A nanobody against a Bacteriovoracaceae heavy-metal-associated domain

The starting design is a nanobody that sits across two loops of a heavy-metal-associated domain-containing protein from Bacteriovoracaceae, reaching the adjoining helix and strands. All structures and binding effects here are computed, not measured.

Target: MNKMVLVLSLIFSQSIFAAGKIDITVKGMVCSFCSQGITKKFKEEGVKDVKVDLTNHLVSLELADNQKLDNARIETILKDSGYGVEKIEIK

Starting nanobody: EVQLVESGGGLVQAGGSLRLSCAASGSISSALQVGWYRQAPGKQRVVVASILRGGDLYYSNSVKGRFTISRDNAKNTVYLQMNSLKPEDTAVYYCWLLSGGGEEYWGQGTQVTVSS

Predicted starting complex, target first:
């Protein structure tokens, strides 16, 4: 007496999306102290990683999985901290 | 457009003090930063001190503990109090403003000369 129990296994193929990357060219970023403040603010926003290149005035963000961070929010974070935004590039 | 006019430069002996002033033609309260740069002969212009929106202060390592930046928003004026001056502080000092819109403005500079 064979009872076949039909177990509907929904295997969700979780597509691994590349984490969002954003490059920001910043005005007024003139010191190593500036990089600490900027890094702190974006970490508080939940960003996975922040890299600051003082020579090129560049802030590189790696977003957390499924994180959204639009240009208006980026500009607000930076301007409230005393920095200008020259360019935002989504990678 | 903002015009910036520096004053208070001059000749002073090592160990002396000077106070620089920068008068702005418009409101500085909405600026992202206000500050001071300097350029020694044959050198690049470098940051000395700045006030960021939100009140954070920056000082370069070479002046930390000796210089104090401040501002008076009612007078649209930025100050640099320079104490314990050294010959290496000899430079043209420039007032600098980063506007709320992200535009940079510079003064014409004031000479500071520190003799040993």
């Amino acid at each position: 007496m064979n009872k076949m129990v039909l177990v509907l296994s929904l295997i969700f193929s979780q597509s691994i999306f590349a984490a969002g990357k954003i490059d920001i060219t910043v005005k007024g970023m003139v010191c190593s102290f500036c990089s600490q403040g900027i890094t702190k603010k974006f970490k508080e926003e939940g960003v996975k990683d922040v890299k600051v290149d003082l020579t090129n005035h560049l802030v590189s963000l790696e977003l957390a999985d499924n994180q959204k961070l639009d240009n208006a929010r980026i500009e607000t974070i930076l301007k409230d901290s005393g920095y200008g935004v020259e360019k935002i590039e989504i990678k | 457009e903002v015009q910036l006019v520096e004053s208070g430069g001059g000749l002073v002996q090592a160990g002396g003090s000077l106070r620089l002033s920068c008068a702005a033609s418009g409101s500085i309260s909405s600026a992202l930063q206000v500050g001071w740069y300097r350029q020694a002969p044959g050198k690049q212009r470098v940051v000395v001190a700045s006030i960021l929106r939100g009140g954070d202060l920056y000082y370069s390592n070479s002046v930390k503990g000796r210089f104090t930046i401040s501002r008076d928003n009612a007078k649209n004026t930025v100050y640099l109090q320079m104490n314990s001056l050294k010959p290496e502080d000899t430079a043209v000092y420039y007032c600098w403003l980063l506007s709320g819109g992200g535009e940079e403005y510079w003064g014409q500079g004031t000479q500071v000369t520190v003799s040993s």

Numbering runs sequentially along each chain, without an antibody scheme. In the binder's CDR1, L32 rests against target K79 and G82, while Q33 hydrogen bonds to the backbone of target G28 and G82, bridging the two loops. In CDR2, L52, R53 and Y58 lie against target Y83, D80 and C31, respectively. In CDR3, W96 meets target G28, L98 meets target K27, and the G102 backbone hydrogen bonds to that same lysine. Framework V47 touches target V30. Every change below is in the binder, and each variant is built on and compared with the working design, the best one so far.

With L52->F/L98->F/S99->T, predicted binding is about the same, so the starting design stays. Binder F52 spreads from target Y83 to F33, C34 and G82, and binder F98 adds target G28, Y83 and G84. However, binder W96 loses target G28, and position 99 still has no steady partner. The extra aromatic contact brings no net gain.

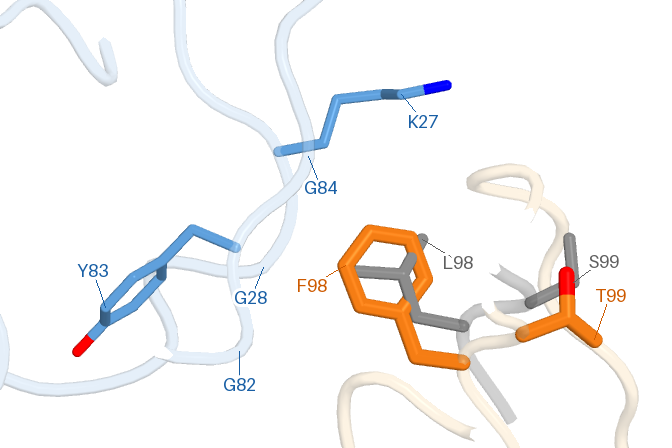
L98->F/S99->T, with old side chains in gray, new ones in orange, and target K27, G28, Y83 and G84 in blue. Throughout, dashed lines are the polar contacts of just the one model drawn; a bond that most other predictions lack is treated as absent in the text.

L52->R/Y58->N is predicted to strengthen binding and becomes the working design. Where leucine only leaned on target Y83, R52 hydrogen bonds to it and to the target S81 backbone, lying along S81 through Y83. N58 keeps the contact with target C31 and adds a hydrogen bond to the target V30 backbone. Both CDR2 changes seem to suit loops with exposed polar groups, though their shares cannot be separated.

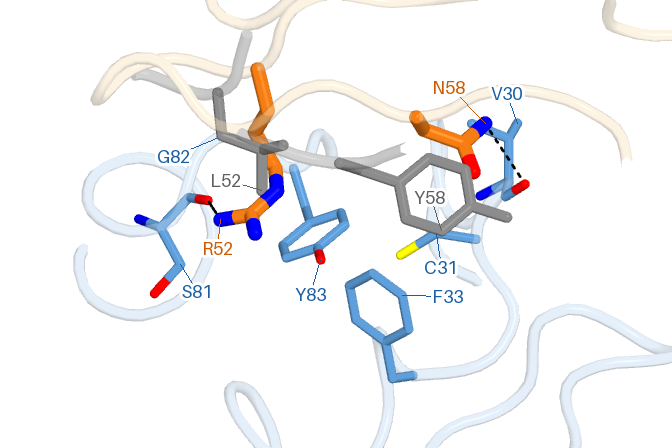
L52->R/Y58->N beside target V30, C31, S81 and Y83.

R52->L/L98->V makes the modelled interaction much weaker. No reliable pose emerges, so the new contacts are unknown. Leucine cannot make arginine's side-chain hydrogen bonds, and valine may fall short of target K27 and Y83, both of which L98 touches in the working design.

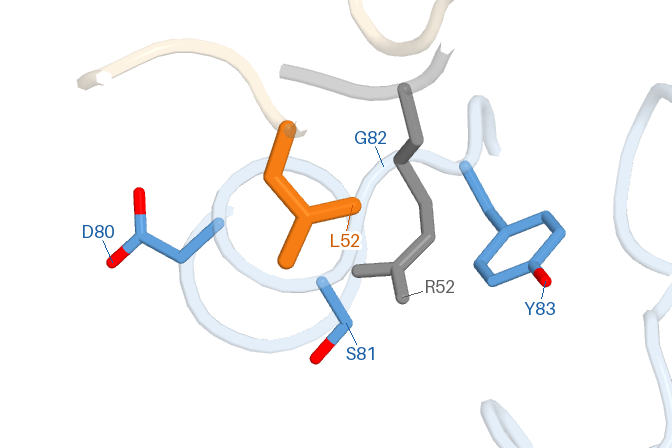
R52->L beside target D80, S81, G82 and Y83.

For S50->R/R52->G/G100->D, predicted binding is far weaker, with no dependable placement of the nanobody. Glycine removes the side chain that gripped target S81 through Y83. Binder S50 and G100 only grazed target V30 and K79, and larger, charged residues there may add trouble of their own.

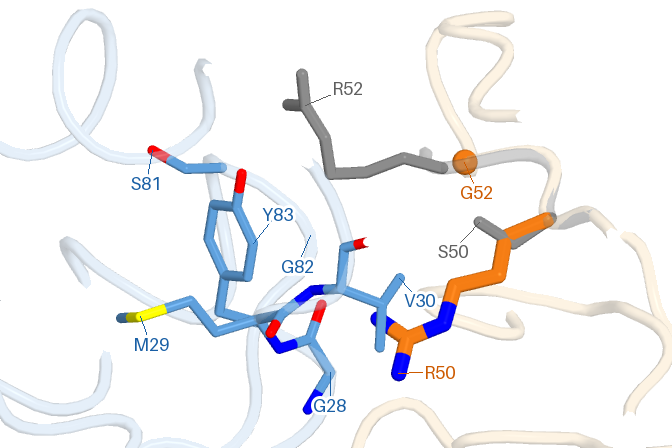
R52->G/S50->R laid onto the earlier design's pose, near target V30, S81 and Y83.

R52->K/L98->F is predicted to weaken binding greatly, and the pose becomes uncertain. Lysine keeps the charge but lacks arginine's flat, multi-donor guanidinium group. Since F98 was tolerated in an earlier combination, I suspect that charge alone is not enough beside target Y83, but the changes are not isolated.

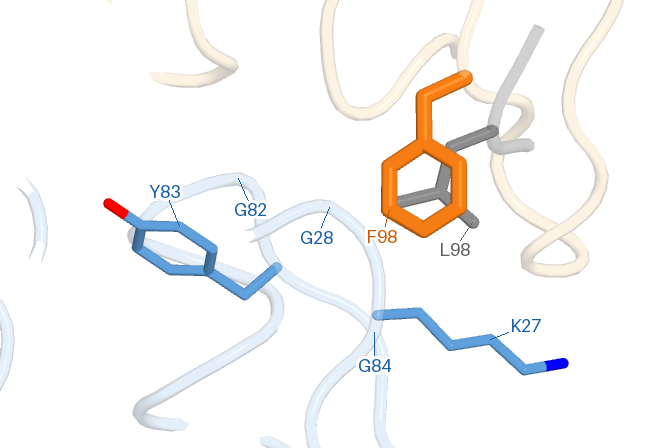
L98->F among target K27, G28, Y83 and G84.

The modelled interaction gets much weaker with L98->R/G100->Q/G101->L, and no convincing complex forms. Arginine would put a positive charge beside target K27, where leucine sat. Replacing both glycines may also restrict CDR3, which was hydrogen bonding to target K79 through the G101 backbone.

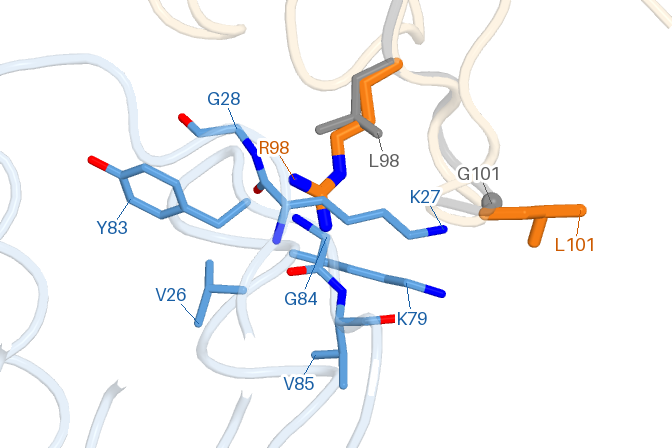
L98->R/G101->L laid onto the earlier design's pose, near target K27, K79 and Y83.

With S30->D/G101->S, predicted binding is stronger, and both changes are carried forward. The contacts do not explain this. Binder position 30, in CDR1, has no steady partner before or after. S101 merely brushes target K79, where glycine made a backbone hydrogen bond, and binder L98 loses touch with target Y83.

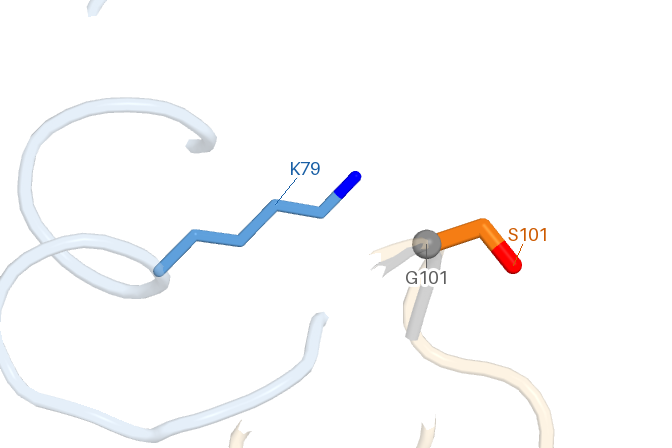
G101->S next to target K79.

R53->Y/G100->R/E104->D is predicted to weaken binding. R100 gains a salt bridge with target D80, but Y53 gives up arginine's hydrogen bond to the target K79 backbone and only skims target G82. In CDR3, the shorter D104 hardly reaches target K27, which glutamate lay against, and binder R52 loses its packing with target S81. The losses apparently outweigh the new charge pair.

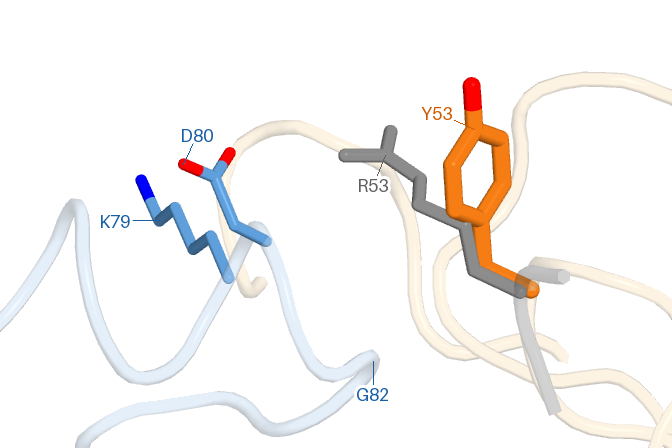
R53->Y near target K79, D80 and G82.

S50->Q/L98->M leaves the modelled interaction weaker. Q50 makes fuller contact with target V30 than serine did, and M98 still meets target K27, but binder W96 comes away from target G28. The longer side chains may disturb the close fit around that glycine.

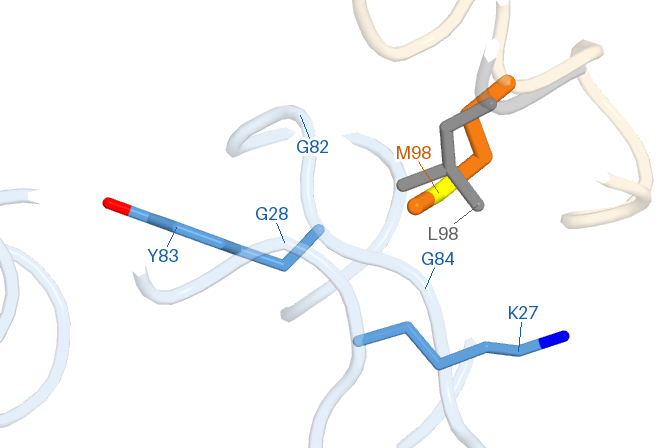
L98->M with target K27, G28 and Y83.

Predicted binding is much weaker for R52->L/R53->P/L98->F. Both arginines' hydrogen bonds disappear: L52 only grazes target S81 and Y83, and P53 simply rests on target S81 and G82. F98 again spreads over target K27, G28, Y83 and G84, while binder Q33 loses its packing against G28. Added nonpolar contact seems a poor substitute for polar bonds at the end of this helix.

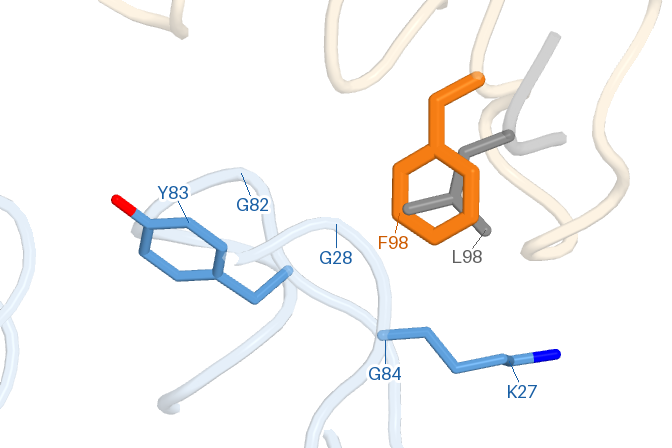
L98->F against target K27, G28, Y83 and G84.

L32->G/R52->F/L98->F is predicted to weaken binding sharply, leaving no trustworthy pose. Glycine strips away the side chain covering target K79 and G82, and phenylalanine at 52 cannot reproduce arginine's hydrogen bonds. Two holds on the same stretch of target are probably lost together.

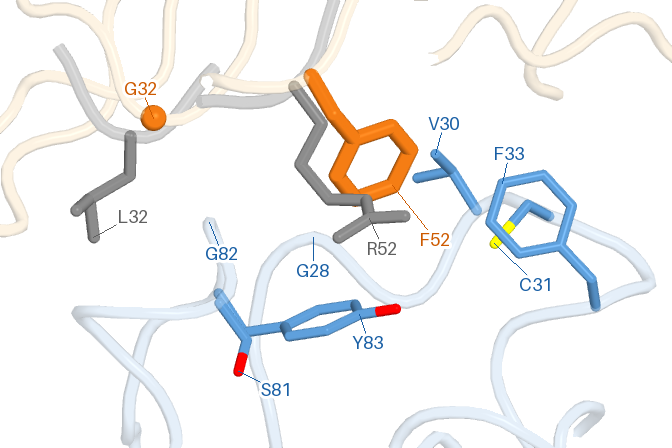
R52->F/L32->G near target V30, S81, G82 and Y83.

With L32->Q/R52->P, the modelled interaction gets far weaker and the binding geometry is unresolved. Glutamine puts a polar amide where leucine met target K79 and G82. Proline removes the bonds to target S81 and Y83 and could also bend CDR2.

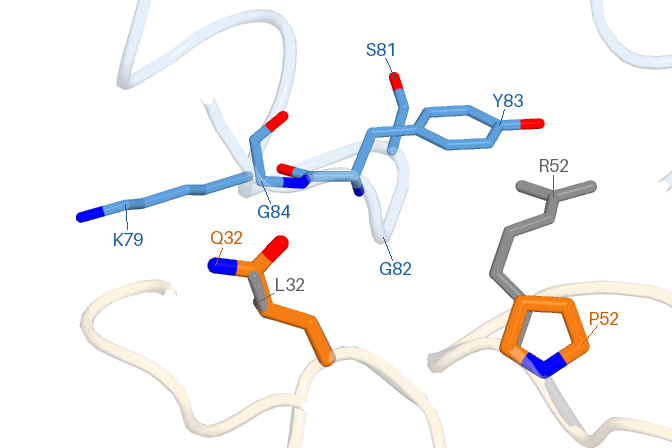
L32->Q/R52->P laid onto the earlier design's pose, near target K79, S81, G82 and Y83.

N58->T/L98->Q gives much weaker predicted binding. The nanobody finds no reliable position even though R52 is intact. Threonine may be too short for asparagine's bond to the target V30 backbone, and glutamine is probably a poorer match than leucine for the hydrocarbon stem of target K27.

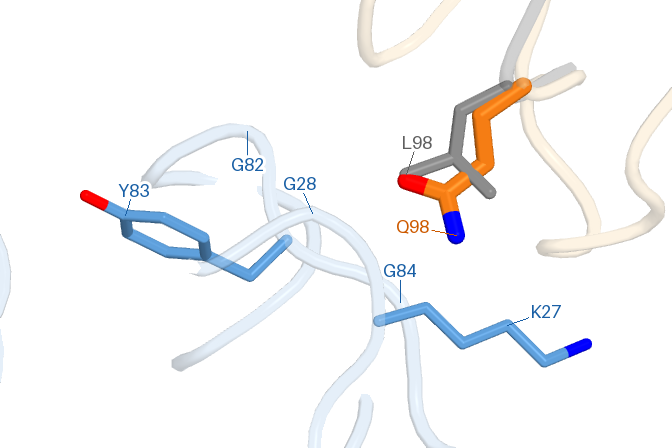
L98->Q laid onto the earlier design's pose, near target K27, G28 and Y83.

L32->M/E104->Q is predicted to weaken binding greatly, with no clear pose to inspect. Methionine is more flexible than the branched leucine against target K79 and G82, and glutamine removes a negative charge beside target K27. Either could matter, conservative as both changes look.

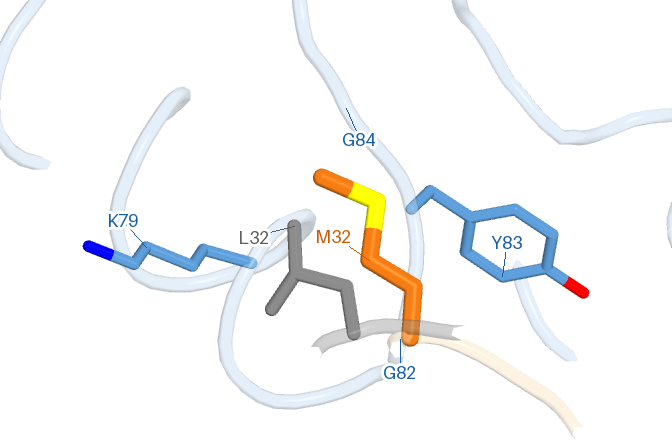
L32->M beside target K79, G82, Y83 and G84.

For L32->K/Q33->F/E104->D, the modelled interaction is far weaker and the placement unreliable. Phenylalanine cannot replace the hydrogen bonds that binder Q33 makes to target G28 and G82. The new lysine would sit near the like-charged target K79, and aspartate shortens the reach toward target K27.

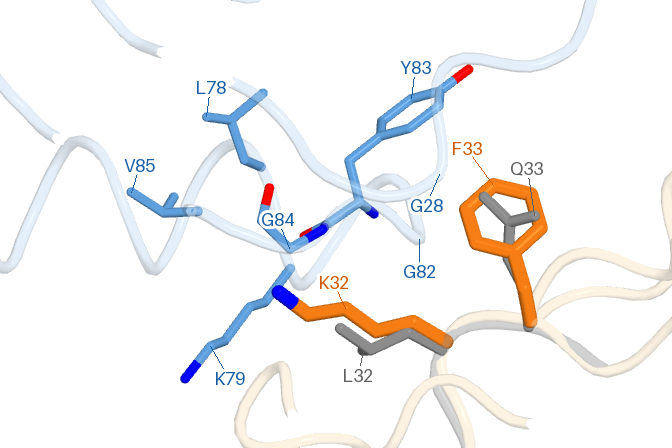
Q33->F/L32->K laid onto the earlier design's pose, near target G28, K79 and G82.

With A31->V/G100->P/G102->N, predicted binding is much stronger, and this becomes the working design. P100 makes a backbone hydrogen bond to target K79, which glycine only brushed. N102 keeps the backbone bond to target K27, settles against target G84 and V85, and hydrogen bonds to the V85 backbone. Binder V31, like the alanine before it, has no steady contact. Proline plausibly steadies CDR3 while asparagine extends the interface onto the strand, but no single change can be credited.

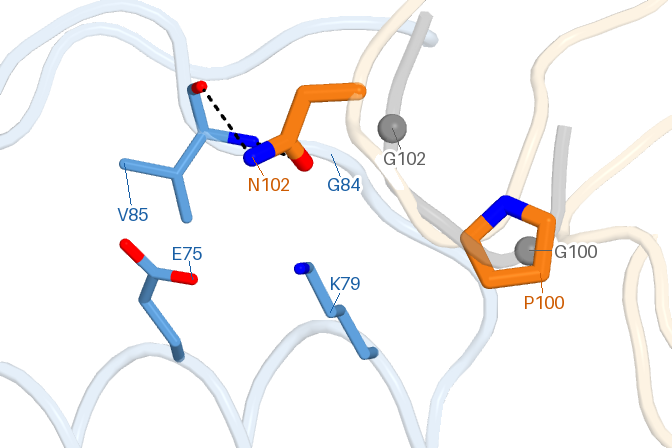
G102->N/G100->P with target E75, K79, G84 and V85.

L32->Y/W96->F/S101->N makes the modelled interaction much weaker, and no dependable pose remains. Tyrosine may be too bulky for leucine's place on target K79 and G82, and phenylalanine offers target G28 a smaller face than tryptophan. S101 had little contact, so its replacement is hard to judge.

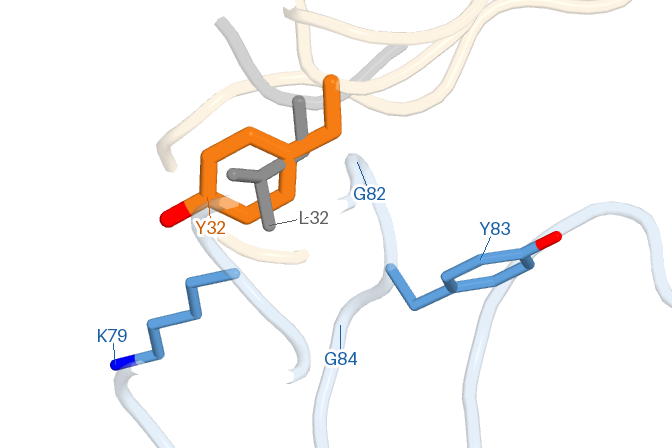
L32->Y near target K79, G82, Y83 and G84.

R52->I/N58->M is predicted to weaken binding by a large margin. I52 still lies against target G82 and Y83, and M58 against target V30 and C31, but the hydrogen bonds from both positions are gone. Covering these loops with hydrophobic side chains does not appear to be enough.

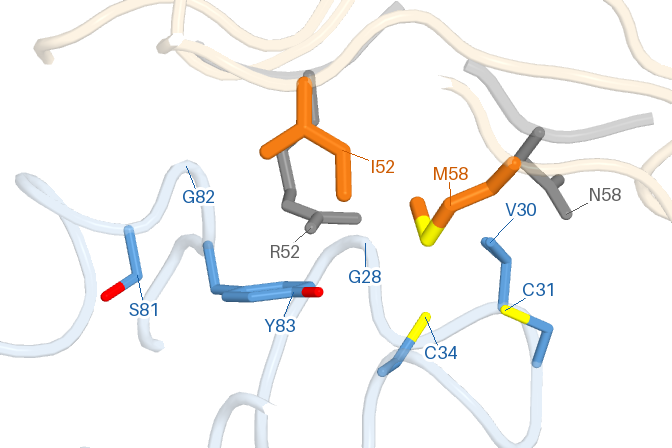
R52->I/N58->M beside target V30, C31, G82 and Y83.

The best design overall carries S30->D/A31->V/L52->R/Y58->N/G100->P/G101->S/G102->N. Its interface is modelled with confidence, and its predicted binding is much stronger than that of the starting nanobody.

Final nanobody: EVQLVESGGGLVQAGGSLRLSCAASGSISDVLQVGWYRQAPGKQRVVVASIRRGGDLNYSNSVKGRFTISRDNAKNTVYLQMNSLKPEDTAVYYCWLLSPSNEEYWGQGTQVTVSS

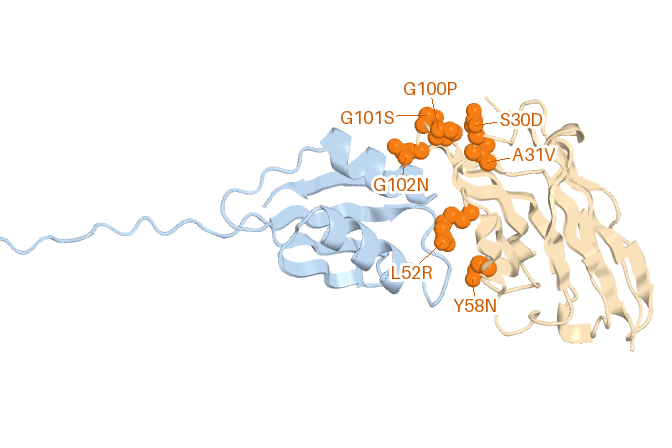
The whole final complex, with the target in pale blue, the binder in pale orange, and side chains that differ from the start as orange spheres.

For this target, the predictions favor a binder that hydrogen bonds to exposed backbone and surrounds those bonds with snug packing. In CDR2, that means arginine at 52 for target S81 and Y83, arginine at 53 for target K79 and D80, and asparagine at 58 for target V30. In CDR1, glutamine at 33 bridges target G28 and G82. In CDR3, the favored combination has proline at 100 by target K79 and asparagine at 102 reaching target V85.

The packing comes from binder leucines at 32 and 98, valine at 47, tryptophan at 96 over target G28, and glutamate at 104 alongside target K27. Because the changes came in groups, these individual preferences are inferences. Still, every variant that replaces R52 or L32 has much weaker predicted binding, so those are the first residues to preserve. The predictions also argue against trading the CDR2 hydrogen bonds for hydrophobic bulk, and against adding an aromatic ring or a salt bridge at the expense of neighboring contacts.